Student: Here are the two sequences to reason from.
Target, 4-hydroxy-tetrahydrodipicolinate reductase from Frankliniella fusca: MVQQQERCRRAGCRLALMAVFEEFNKKGEIIPYIKAKEISVGDVFVPIVIGKCMTKFGERLYADVNIEEVKKRLVLPKRYSDFPEGNVLMLNREIERNCPPKIKAVARCGEGFRWEMKQHGEEFDAAAAKDI
Starting binder, an antibody Fv (VH and VL): VH: DVQLQESGPSLVKPSQTLSLTCSVTGDTKSSRYSSWIRKFPGNRLEYMGYVLRNGSTDYNPSLKSRISITRDTSKNQYYLDLNSVTTEDTATYYCANPSSSYWGQGTLVTVSA VL: DIVLTQSPATLSVTPGNSVSLSCRASQSISTNLHWYQQKSHESPRLLIKAASTRASGIPSRFSGSGSGTDFTLSINSVETEDFGMYFCQQALDDIRTFGGGTKLEIK

Co-folded model of the target and the binder:
């Protein structure tokens, strides 16, 4: 008696196509950026995803965050652009596990900020540089 | 946990400045954006503008020459000044954040001779 | 300038029935759209954020859908406390704009 083929192969094919369609449709997503004027020293953000994007000024590390019910993109300074892809993947795994890191604007640095990152559950030191 | 309350005059004469105060209570949920929104007779809502914790502002272009939004962090208050009002500025004024889960109760301001 | 057009202006419904409210944007705003409810003598209340996500404490009979320029707020089995005004708000620009509103009233 010939065993019937499992439907897992057909179901897996449909799931793969659904993922392709979802990826294509996400290309139309518009995420507003956080402007520098919106950031103060001492601000803490909790990423919902971390990635790299190409800008007209080169590749940049970014974090998407929720700001008062709006998803916004925080683009980090050029000095963070060589952050390894393996570390990006590791941080995104932690976010998927509901253990997101925190990042804090700890000082002004040129036209932007110096940032610090701590793991989920750690507290930042209180003595951040003042934003004036 | 955050509460906002508007205060100020309920009647303003044309050509004068409408000045309102928003008092904010609550702590860890303070918004980054301190904004003013108004509702005209006939149920039209208009987003007027905001001030950030660092004093930076942005305003609705339709109001840009007449509006000022400021804050006093020591008092947990922020303010609306709308210059050169006309009867068309009669509305209920709300303080809120831009995507607001938190709105004040609103205060009706009538502009009338 | 992003203009939001809501329709219908007034929607009469018997409690227990379901309704859909439309909001159309003059240009694509992706999913950057919020829905608010305002009952008489109350402040607006956030119902739906980012086109489809219910705000905290909002009953499951409210749902949102759409992206780009066409958005829908659905109320399944309208209850008497649901009557009032409904507004959409675009959240793509920091200076938000609102639709003209839909009045939901008892039939």
């Amino acid at each position: 008696m010939v065993q019937q083929q499992e439907r897992c192969r057909r179901a897996g094919c449909r799931l793969a196509l659904m993922a392709v369609f979802e990826e294509f449709n996400k290309k139309g997503e518009i995420i507003p950026y956080i402007k520098a004027k919106e950031i103060s020293v001492g601000d803490v953000f909790v990423p919902i995803v971390i990635g790299k994007c190409m800008t007209k000024f080169g590749e940049r590390l970014y974090a998407d965050v929720n700001i008062e019910e709006v998803k916004k993109r925080l683009v980090l300074p050029k000095r963070y652009s060589d952050f390894p892809e393996g570390n990006v993947l590791m941080l995104n795994r932690e976010i998927e596990r509901n253990c997101p890191p925190k990042i804090k604007a700890v000082a002004r640095c040129g036209e932007g900020f110096r940032w610090e990152m701590k793991q989920h559950g750690e507290e930042f030191d209180a003595a951040a540089a003042k934003d004036i | 946990d955050v509460q906002l309350q508007e205060s100020g005059p309920s009647l303003v004469k044309p050509s004068q400045t409408l000045s309102l105060t928003c008092s904010v209570t609550g702590d860890t949920k303070s918004s980054r954006y301190s904004s003013w929104i108004r509702k005209f007779p006939g149920n039209r809502l208009e987003y007027m503008g905001y001030v950030l914790r660092n004093g930076s502002t942005d305003y609705n272009p339709s109001l840009k020459s007449r509006i000022s939004i400021t804050r006093d962090t020591s008092k947990n208050q922020y303010y609306l000044d709308l210059n050169s009002v006309t009867t068309e500025d009669t509305a209920t004024y709300y303080c809120a954040n831009p995507s607001s889960s938190y709105w004040g109760q609103g205060t009706l301001v009538t502009v009338s001779a | 300038d992003i203009v939001l057009t809501q329709s219908p202006a007034t929607l009469s419904v018997t409690p227990g029935n379901s309704v859909s409210l439309s909001c159309r944007a003059s240009q694509s705003i992706s999913t950057n759209l919020h829905w608010y409810q305002q009952k008489s003598h109350e402040s607006p209340r956030l119902l739906i954020k980012a086109a489809s996500t219910r705000a905290s404490g909002i009953p499951s009979r409210f749902s949102g859908s759409g992206s780009g320029t066409d958005f829908t707020l659905s109320i399944n089995s309208v209850e008497t406390e649901d009557f009032g005004m409904y507004f959409c708000q675009q959240a793509l620009d920091d200076i938000r704009t609102f639709g003209g509103g839909t009045k939901l009233e008892i039939k």
Where does the antibody sit?

Tutor: On a largely charged patch. Every binder residue carries H: or L: for its chain and is numbered sequentially along it; residues without a prefix are the target's. In the modelled complex, H:Arg32 forms a salt bridge with Asp43, and H:Tyr33 hydrogen-bonds to Glu38 and Lys72. L:Asp94 pairs with Lys35 and Lys72, L:Lys49 pairs with Glu69, and L:Ser30 and L:Leu92 pack against Ile30. The structures and the outcomes are all computed, from a model's scoring of each interface; nothing here is measured. Each variant is compared with the parent sequence, meaning the best design so far.

Student: First, H:L52A in CDR-H2, with H:N97L in CDR-H3 and L:A55V in CDR-L2. What happens?

Tutor: Predicted binding is improved, so all three substitutions carry forward. H:Leu52 packs on Glu38, and H:Ala52 still does. Nearby, H:Tyr50 gains hydrogen bonds to Lys35 and Glu38. Perhaps the smaller alanine leaves room for that, but the three changes come together and none can claim the credit. Positions H:97 and L:55 have no lasting contact afterwards.

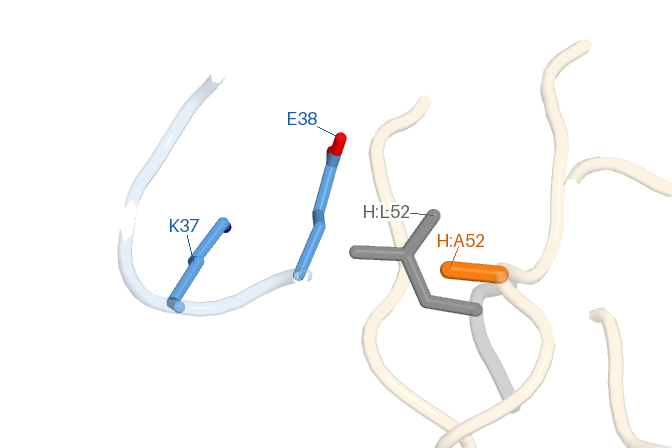
H:L52A near target Lys37 and Glu38, with the old side chain gray, the new one orange and the target blue. Only one of the repeated predictions is pictured each time, with dashes for its possible hydrogen bonds; only those that persist from model to model count as bonds in the text.

Student: Next, H:T28K and H:K29E, neighbors in CDR-H1.

Tutor: Predicted binding is essentially unchanged, and the parent sequence stays. Neither residue holds a steady contact before or after. The pair swaps the order of a neutral and a charged residue and adds an acid, away from the main contacts, which may be why little shifts.

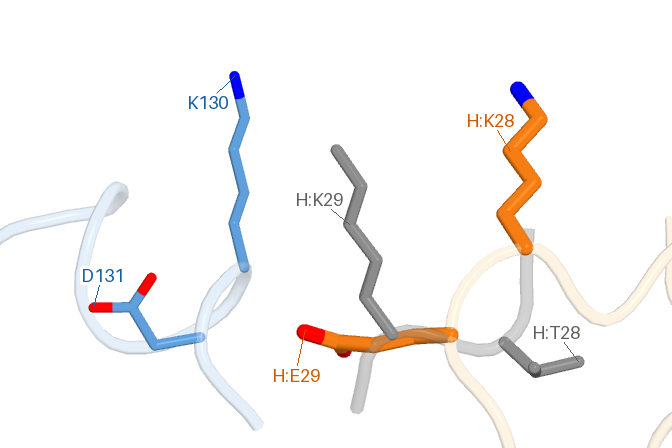
H:T28K and H:K29E, with target Lys130 and Asp131.

Student: What about H:R53I in CDR-H2 together with L:D94E in CDR-L3?

Tutor: This is expected to hurt, and badly; the parent sequence stays. In the parent, H:Arg53 forms salt bridges with Asp43 and Asp131, while L:Asp94 pairs with Lys35 and Lys72. The model finds no dependable arrangement for the variant, so its new contacts can't be read. Isoleucine cannot replace arginine's charge, a likely part of the loss. Glutamate keeps the acid but is longer, and its share is unknown.

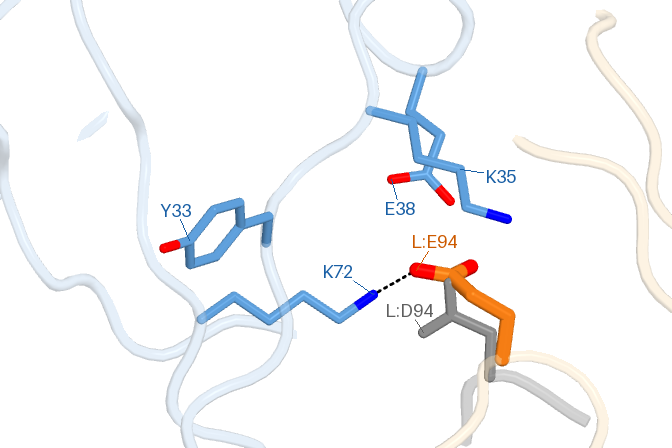
L:D94E, with target Tyr33, Lys35, Glu38 and Lys72.

Student: Now H:P98K and H:S99G, side by side in CDR-H3.

Tutor: Predicted binding is improved, and both substitutions join the parent sequence. Oddly, contacts are lost: H:Ser99 packs on Glu68 and its backbone hydrogen-bonds there, whereas H:Gly99 only grazes it. H:Lys98 touches Glu68 as lightly as proline does. The listed contacts don't explain the gain.

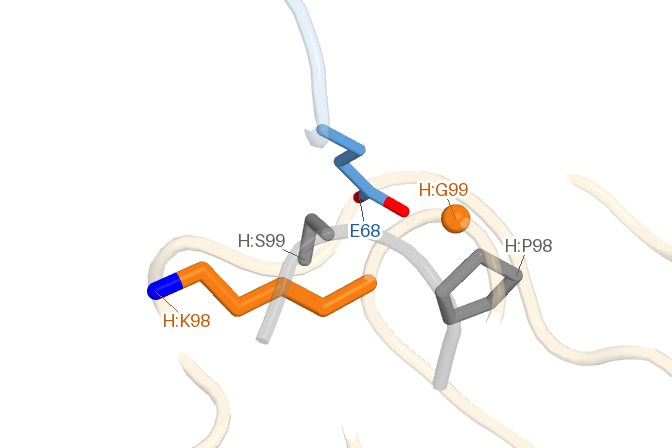
H:P98K and H:S99G near target Glu68, with the old binder laid onto the new pose.

Student: Then H:K29T in CDR-H1 with L:D94R in CDR-L3?

Tutor: Predicted binding is sharply reduced, and the parent sequence is kept. L:Asp94 bridges Lys35 and Lys72, although it also sits near the like-charged Glu38. Arginine would set a positive charge against two lysines, a probable source of repulsion. H:Lys29 makes only slight contact with Ile132. No reliable pose emerges for the variant.

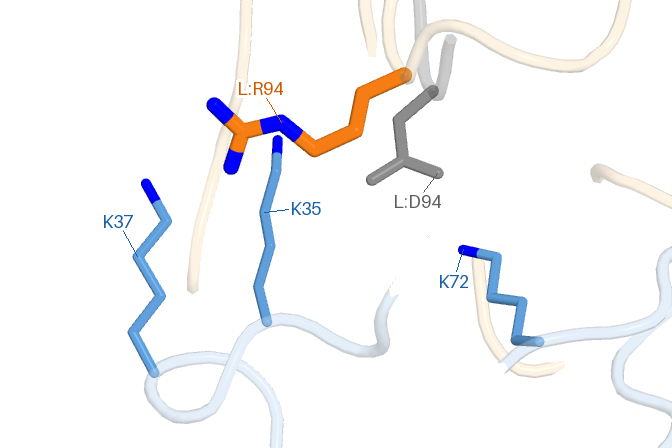
L:D94R near target Lys35, Lys37 and Lys72, laid onto the parent's pose.

Student: H:Y33L in CDR-H1, plus L:K49R in the light-chain framework.

Tutor: A large predicted loss, so neither is kept. H:Tyr33 hydrogen-bonds to Glu38, packs on Glu38 and Ile67, and has a backbone hydrogen bond to Glu68. Leucine can still be greasy but has no hydroxyl for Glu38, which plausibly matters. L:Lys49 pairs with Glu69; arginine keeps that charge, yet the pairing can't be checked, because the variant's pose is not trustworthy.

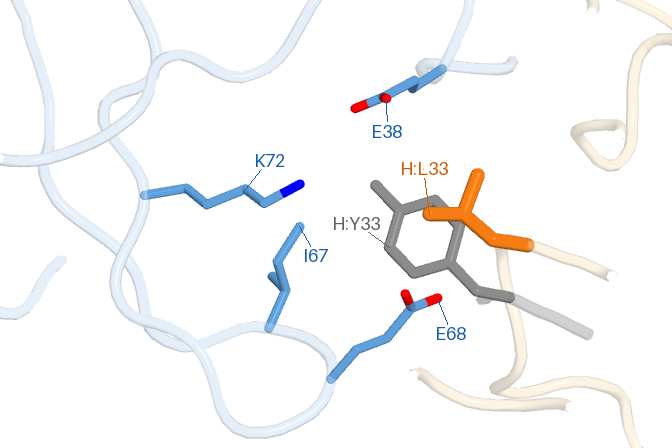
H:Y33L, with target Glu38, Ile67, Glu68 and Lys72.

Student: H:S56D in CDR-H2 and H:K98R in CDR-H3?

Tutor: Together they are expected to hurt severely, and the parent sequence stands. H:Ser56 packs on Glu38, and H:Lys98 only brushes Glu68. Aspartate is larger than serine, so crowding at H:56 is one possible reason. The predicted complex is too uncertain to show what replaces the old contacts.

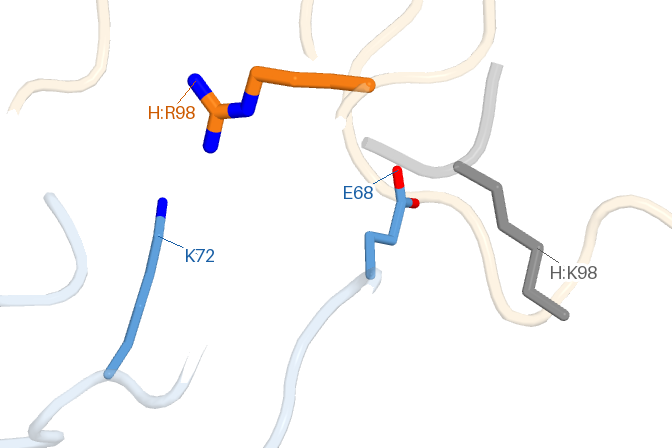
H:K98R near target Glu68 and Lys72, laid onto the parent's pose.

Student: Two light-chain changes: L:K49G in the framework and L:L92D in CDR-L3.

Tutor: Predicted binding falls steeply, and both are dropped. Glycine removes the side chain that pairs with Glu69. L:Leu92 packs on Ile30 and Pro32, where a charged aspartate probably suits the nonpolar surroundings poorly. The two losses can't be separated, and the model commits to no clear pose.

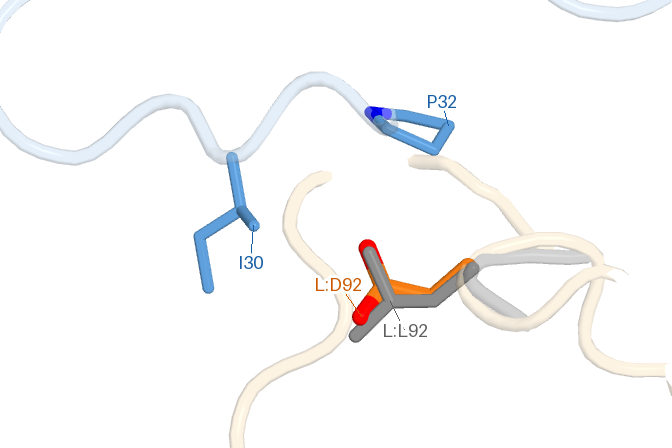
L:L92D near target Ile30 and Pro32, laid onto the parent's pose.

Student: H:T28S, H:S56K and L:S30G, all in CDR loops.

Tutor: Again predicted binding is much reduced; the parent sequence remains. L:Ser30 packs on Glu29 and Ile30, and its side chain hydrogen-bonds to the backbone of Ile30, which glycine cannot do. Lysine at H:56 is bulkier than serine, while H:Thr28 has no steady contact to lose. Which change costs most is unresolved, and the pose is unreliable.

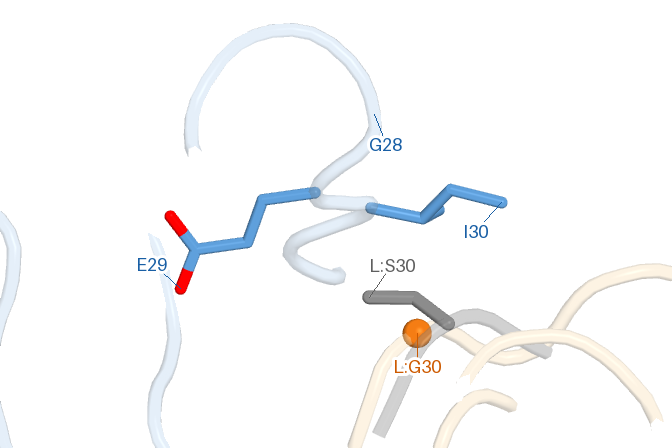
L:S30G near target Gly28, Glu29 and Ile30, laid onto the parent's pose.

Student: Now larger aromatics: H:Y50W in CDR-H2 and L:N32Y in CDR-L1, along with H:S30G in CDR-H1.

Tutor: Predicted binding is strongly reduced, so the parent sequence holds. H:Trp50 still packs on Glu38 but loses the hydrogen bonds to Lys35 and Glu38, perhaps because it lacks tyrosine's hydroxyl. The salt bridge from H:Asp58 to Lys35 goes too. L:Tyr32 trades a hydrogen bond to the backbone of Ile30 for packing on Ile31, Pro32, Val70 and Lys71. More contact there does not rescue the whole.

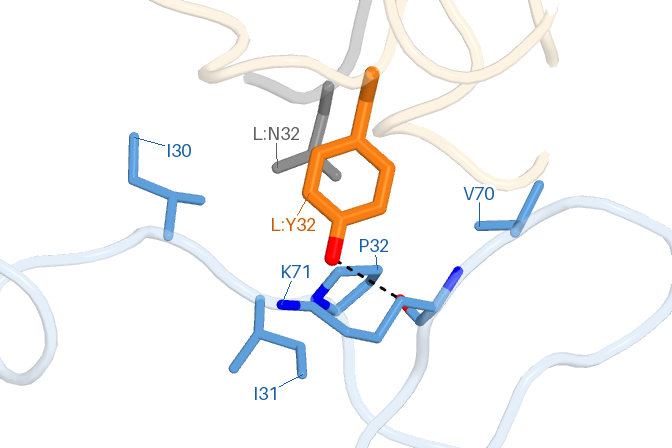
L:N32Y, with target Ile30, Ile31, Pro32, Val70 and Lys71.

Student: H:R32K in CDR-H1, H:G99T in CDR-H3 and L:S28P in CDR-L1?

Tutor: Predicted binding is reduced, and none is kept. H:Lys32 still packs on Phe45 and Ile67, but the salt bridge with Asp43 and the backbone hydrogen bond to Glu68 disappear. Lysine has arginine's charge but not its size or shape, which may be why it is no full substitute. H:Thr99 gains packing on Glu68, and L:28 still only grazes Ile30.

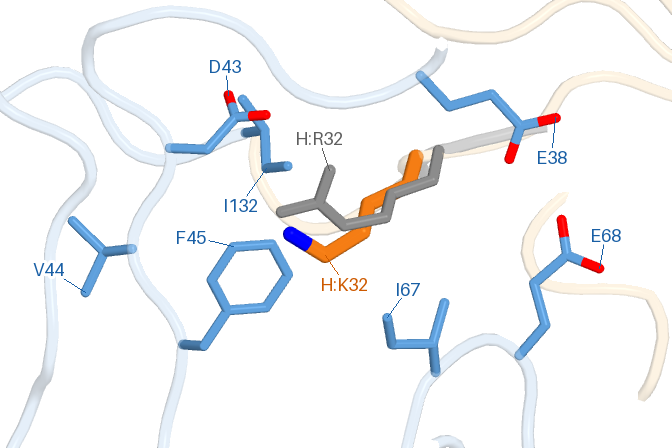
H:R32K, with target Glu38, Asp43, Val44, Phe45, Ile67, Glu68 and Ile132.

Student: H:K29R in CDR-H1 and H:S56I in CDR-H2.

Tutor: That is expected to hurt greatly, and the parent sequence stays. H:Ser56 packs on Glu38; isoleucine is bigger and nonpolar, so size may again be the trouble. H:Lys29 has only a faint contact with Ile132, and arginine keeps its charge. With no dependable pose, this remains a guess.

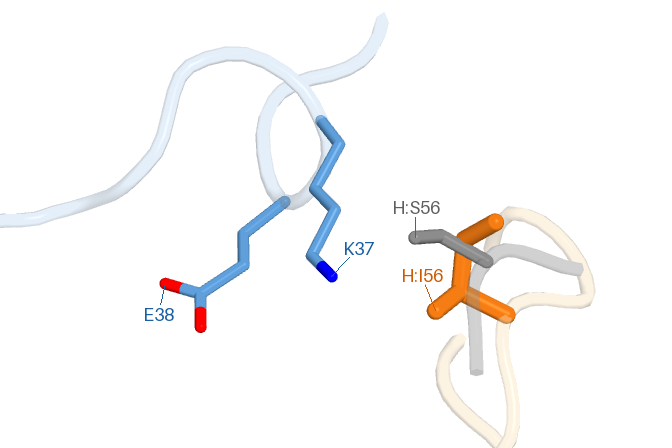
H:S56I near target Lys37 and Glu38.

Student: H:L97R in CDR-H3 with L:S28M in CDR-L1?

Tutor: Predicted binding is improved, and both substitutions enter the parent sequence. The contacts give no clear reason. H:Leu97 has a passing touch on Glu68 and H:Arg97 has no steady contact; L:Met28 meets Ile30 as lightly as serine does.

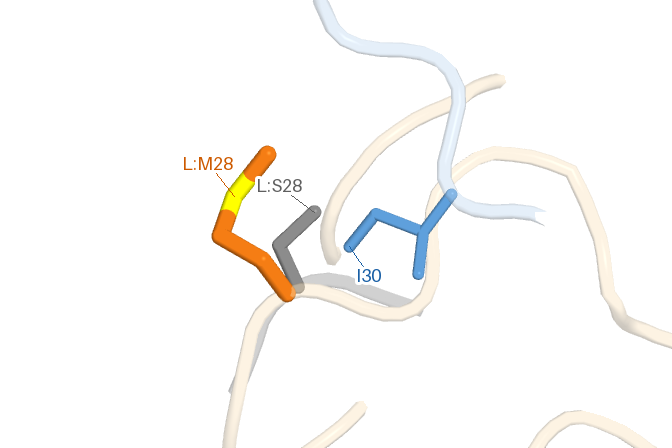
L:S28M near target Ile30.

Student: Then two small changes, H:G99A in CDR-H3 and L:I29V in CDR-L1.

Tutor: Predicted binding is reduced, and the parent sequence is unchanged. H:Ala99 lightly touches Glu68 and Val70, where glycine meets only Glu68. L:Val29 loses a minor contact with Ile30. Even a methyl group may be unwelcome at H:99, though the light-chain change could contribute.

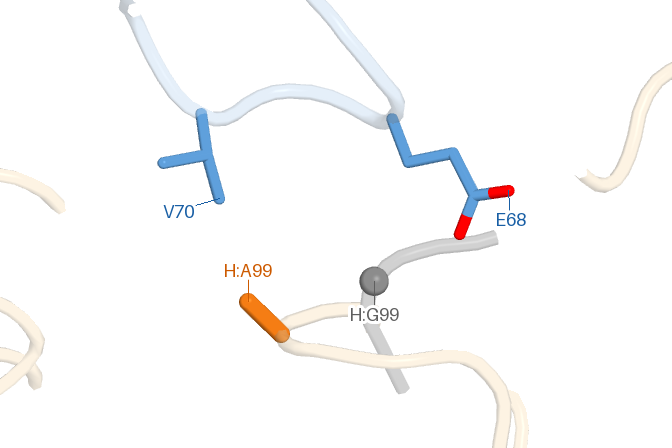
H:G99A near target Glu68 and Val70.

Student: H:S34W in CDR-H1, with L:M28S and L:S30G in CDR-L1.

Tutor: Predicted binding is reduced, so all three are left out. L:Gly30 loses the packing on Glu29 and the hydrogen bond to the backbone of Ile30, as expected without a side chain. H:Arg32 gains a hydrogen bond to the backbone of Val44, and H:Arg97 packs on Glu68, but these don't compensate. H:34 has no steady target contact either way.

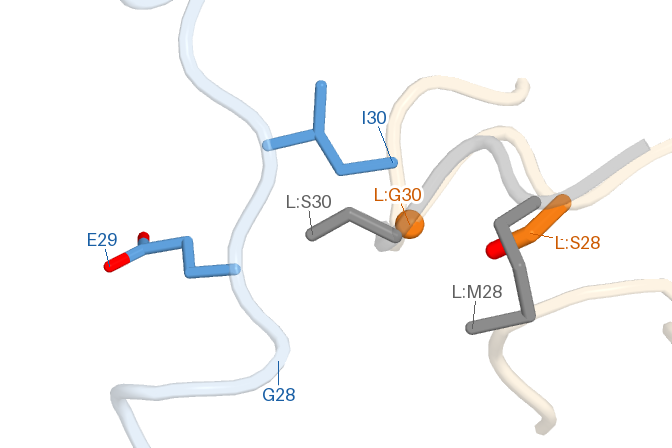
L:S30G and L:M28S near target Gly28, Glu29 and Ile30.

Student: H:S30T in CDR-H1 and L:D94S in CDR-L3?

Tutor: Predicted binding is reduced, and the parent sequence stays. L:Ser94 keeps a hydrogen bond to Lys35 but, having no charge, loses the salt bridges to Lys35 and Lys72. That is the likeliest cost, even though H:Tyr33 gains a hydrogen bond to Lys72. H:Ser56 also stops packing on Glu38, and H:30 barely changes.

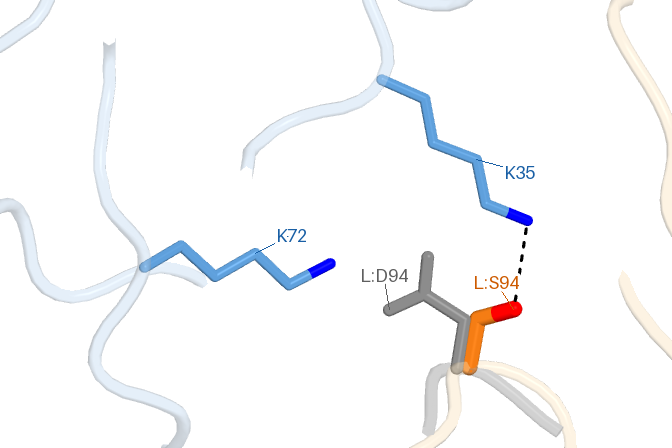
L:D94S near target Lys35 and Lys72.

Student: Finally, H:K29D in CDR-H1, H:S56D in CDR-H2 and L:N32R in CDR-L1.

Tutor: Predicted binding is sharply reduced, and none is adopted. L:Asn32 hydrogen-bonds to the backbone of Ile30, and H:Ser56 packs on Glu38. Both replacements are larger than the originals, which may not fit. The shares can't be divided, and the pose is unreliable.

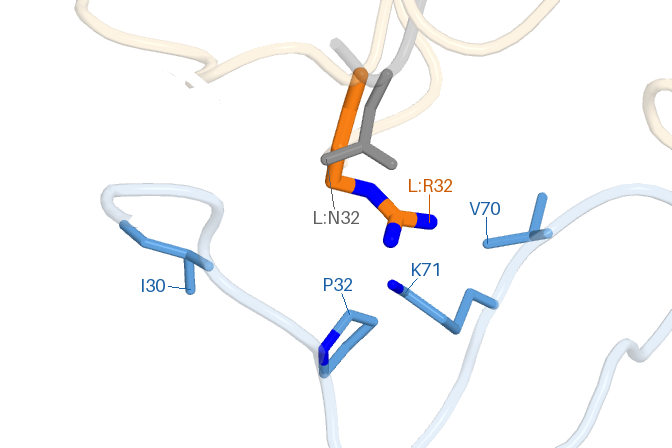
L:N32R, with target Ile30, Pro32, Val70 and Lys71.

Student: So which design ends up best?

Tutor: The parent sequence now standing, which combines H:L52A, H:N97R, H:P98K, H:S99G, L:S28M and L:A55V. Its predicted binding is far better than the start's, though the modelled interface earns only moderate confidence.
Final binder: VH: DVQLQESGPSLVKPSQTLSLTCSVTGDTKSSRYSSWIRKFPGNRLEYMGYVARNGSTDYNPSLKSRISITRDTSKNQYYLDLNSVTTEDTATYYCARKGSSYWGQGTLVTVSA VL: DIVLTQSPATLSVTPGNSVSLSCRASQMISTNLHWYQQKSHESPRLLIKAASTRVSGIPSRFSGSGSGTDFTLSINSVETEDFGMYFCQQALDDIRTFGGGTKLEIK

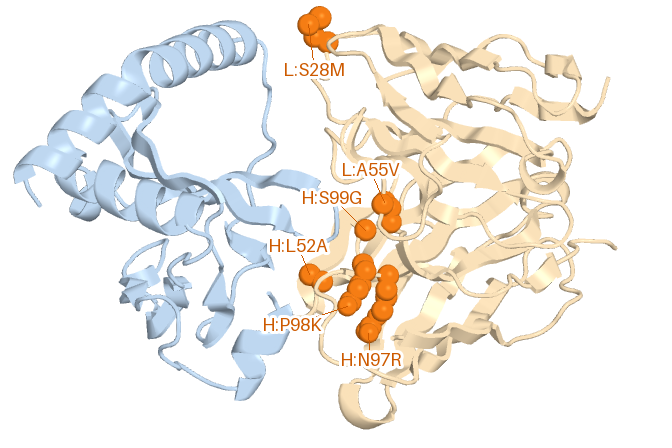
The whole final complex, target pale blue and binder pale orange, with side chains that differ from the start as orange spheres.

Student: What does this target want from a binder?

Tutor: The predictions favor matching its charges. Keep arginine at H:32 and H:53 for Asp43, lysine at L:49 for Glu69, and aspartate at L:94 for Lys35 and Lys72. Every replacement tried at L:94 sits in a weakened variant, including glutamate, so charge alone may not suffice.

Next come the hydroxyls and amides. Tyrosine at H:33 and H:50 reaches Glu38, and serine at L:30 and asparagine at L:32 hold the backbone of Ile30. Leucine at L:92 suits the nonpolar Ile30 and Pro32.

Stay small at H:56 and H:99. Aspartate, lysine and isoleucine all accompany large losses at H:56, and alanine and threonine accompany losses at H:99, where glycine arrives with a gain. Avoid a positive charge at L:94 or an acid at L:92.

Most of these changes come in company, so each lesson is a lean, not a proof. The gains that include H:97, H:98 and L:28 remain unexplained by contacts, and whether any of these designs truly binds is unknown.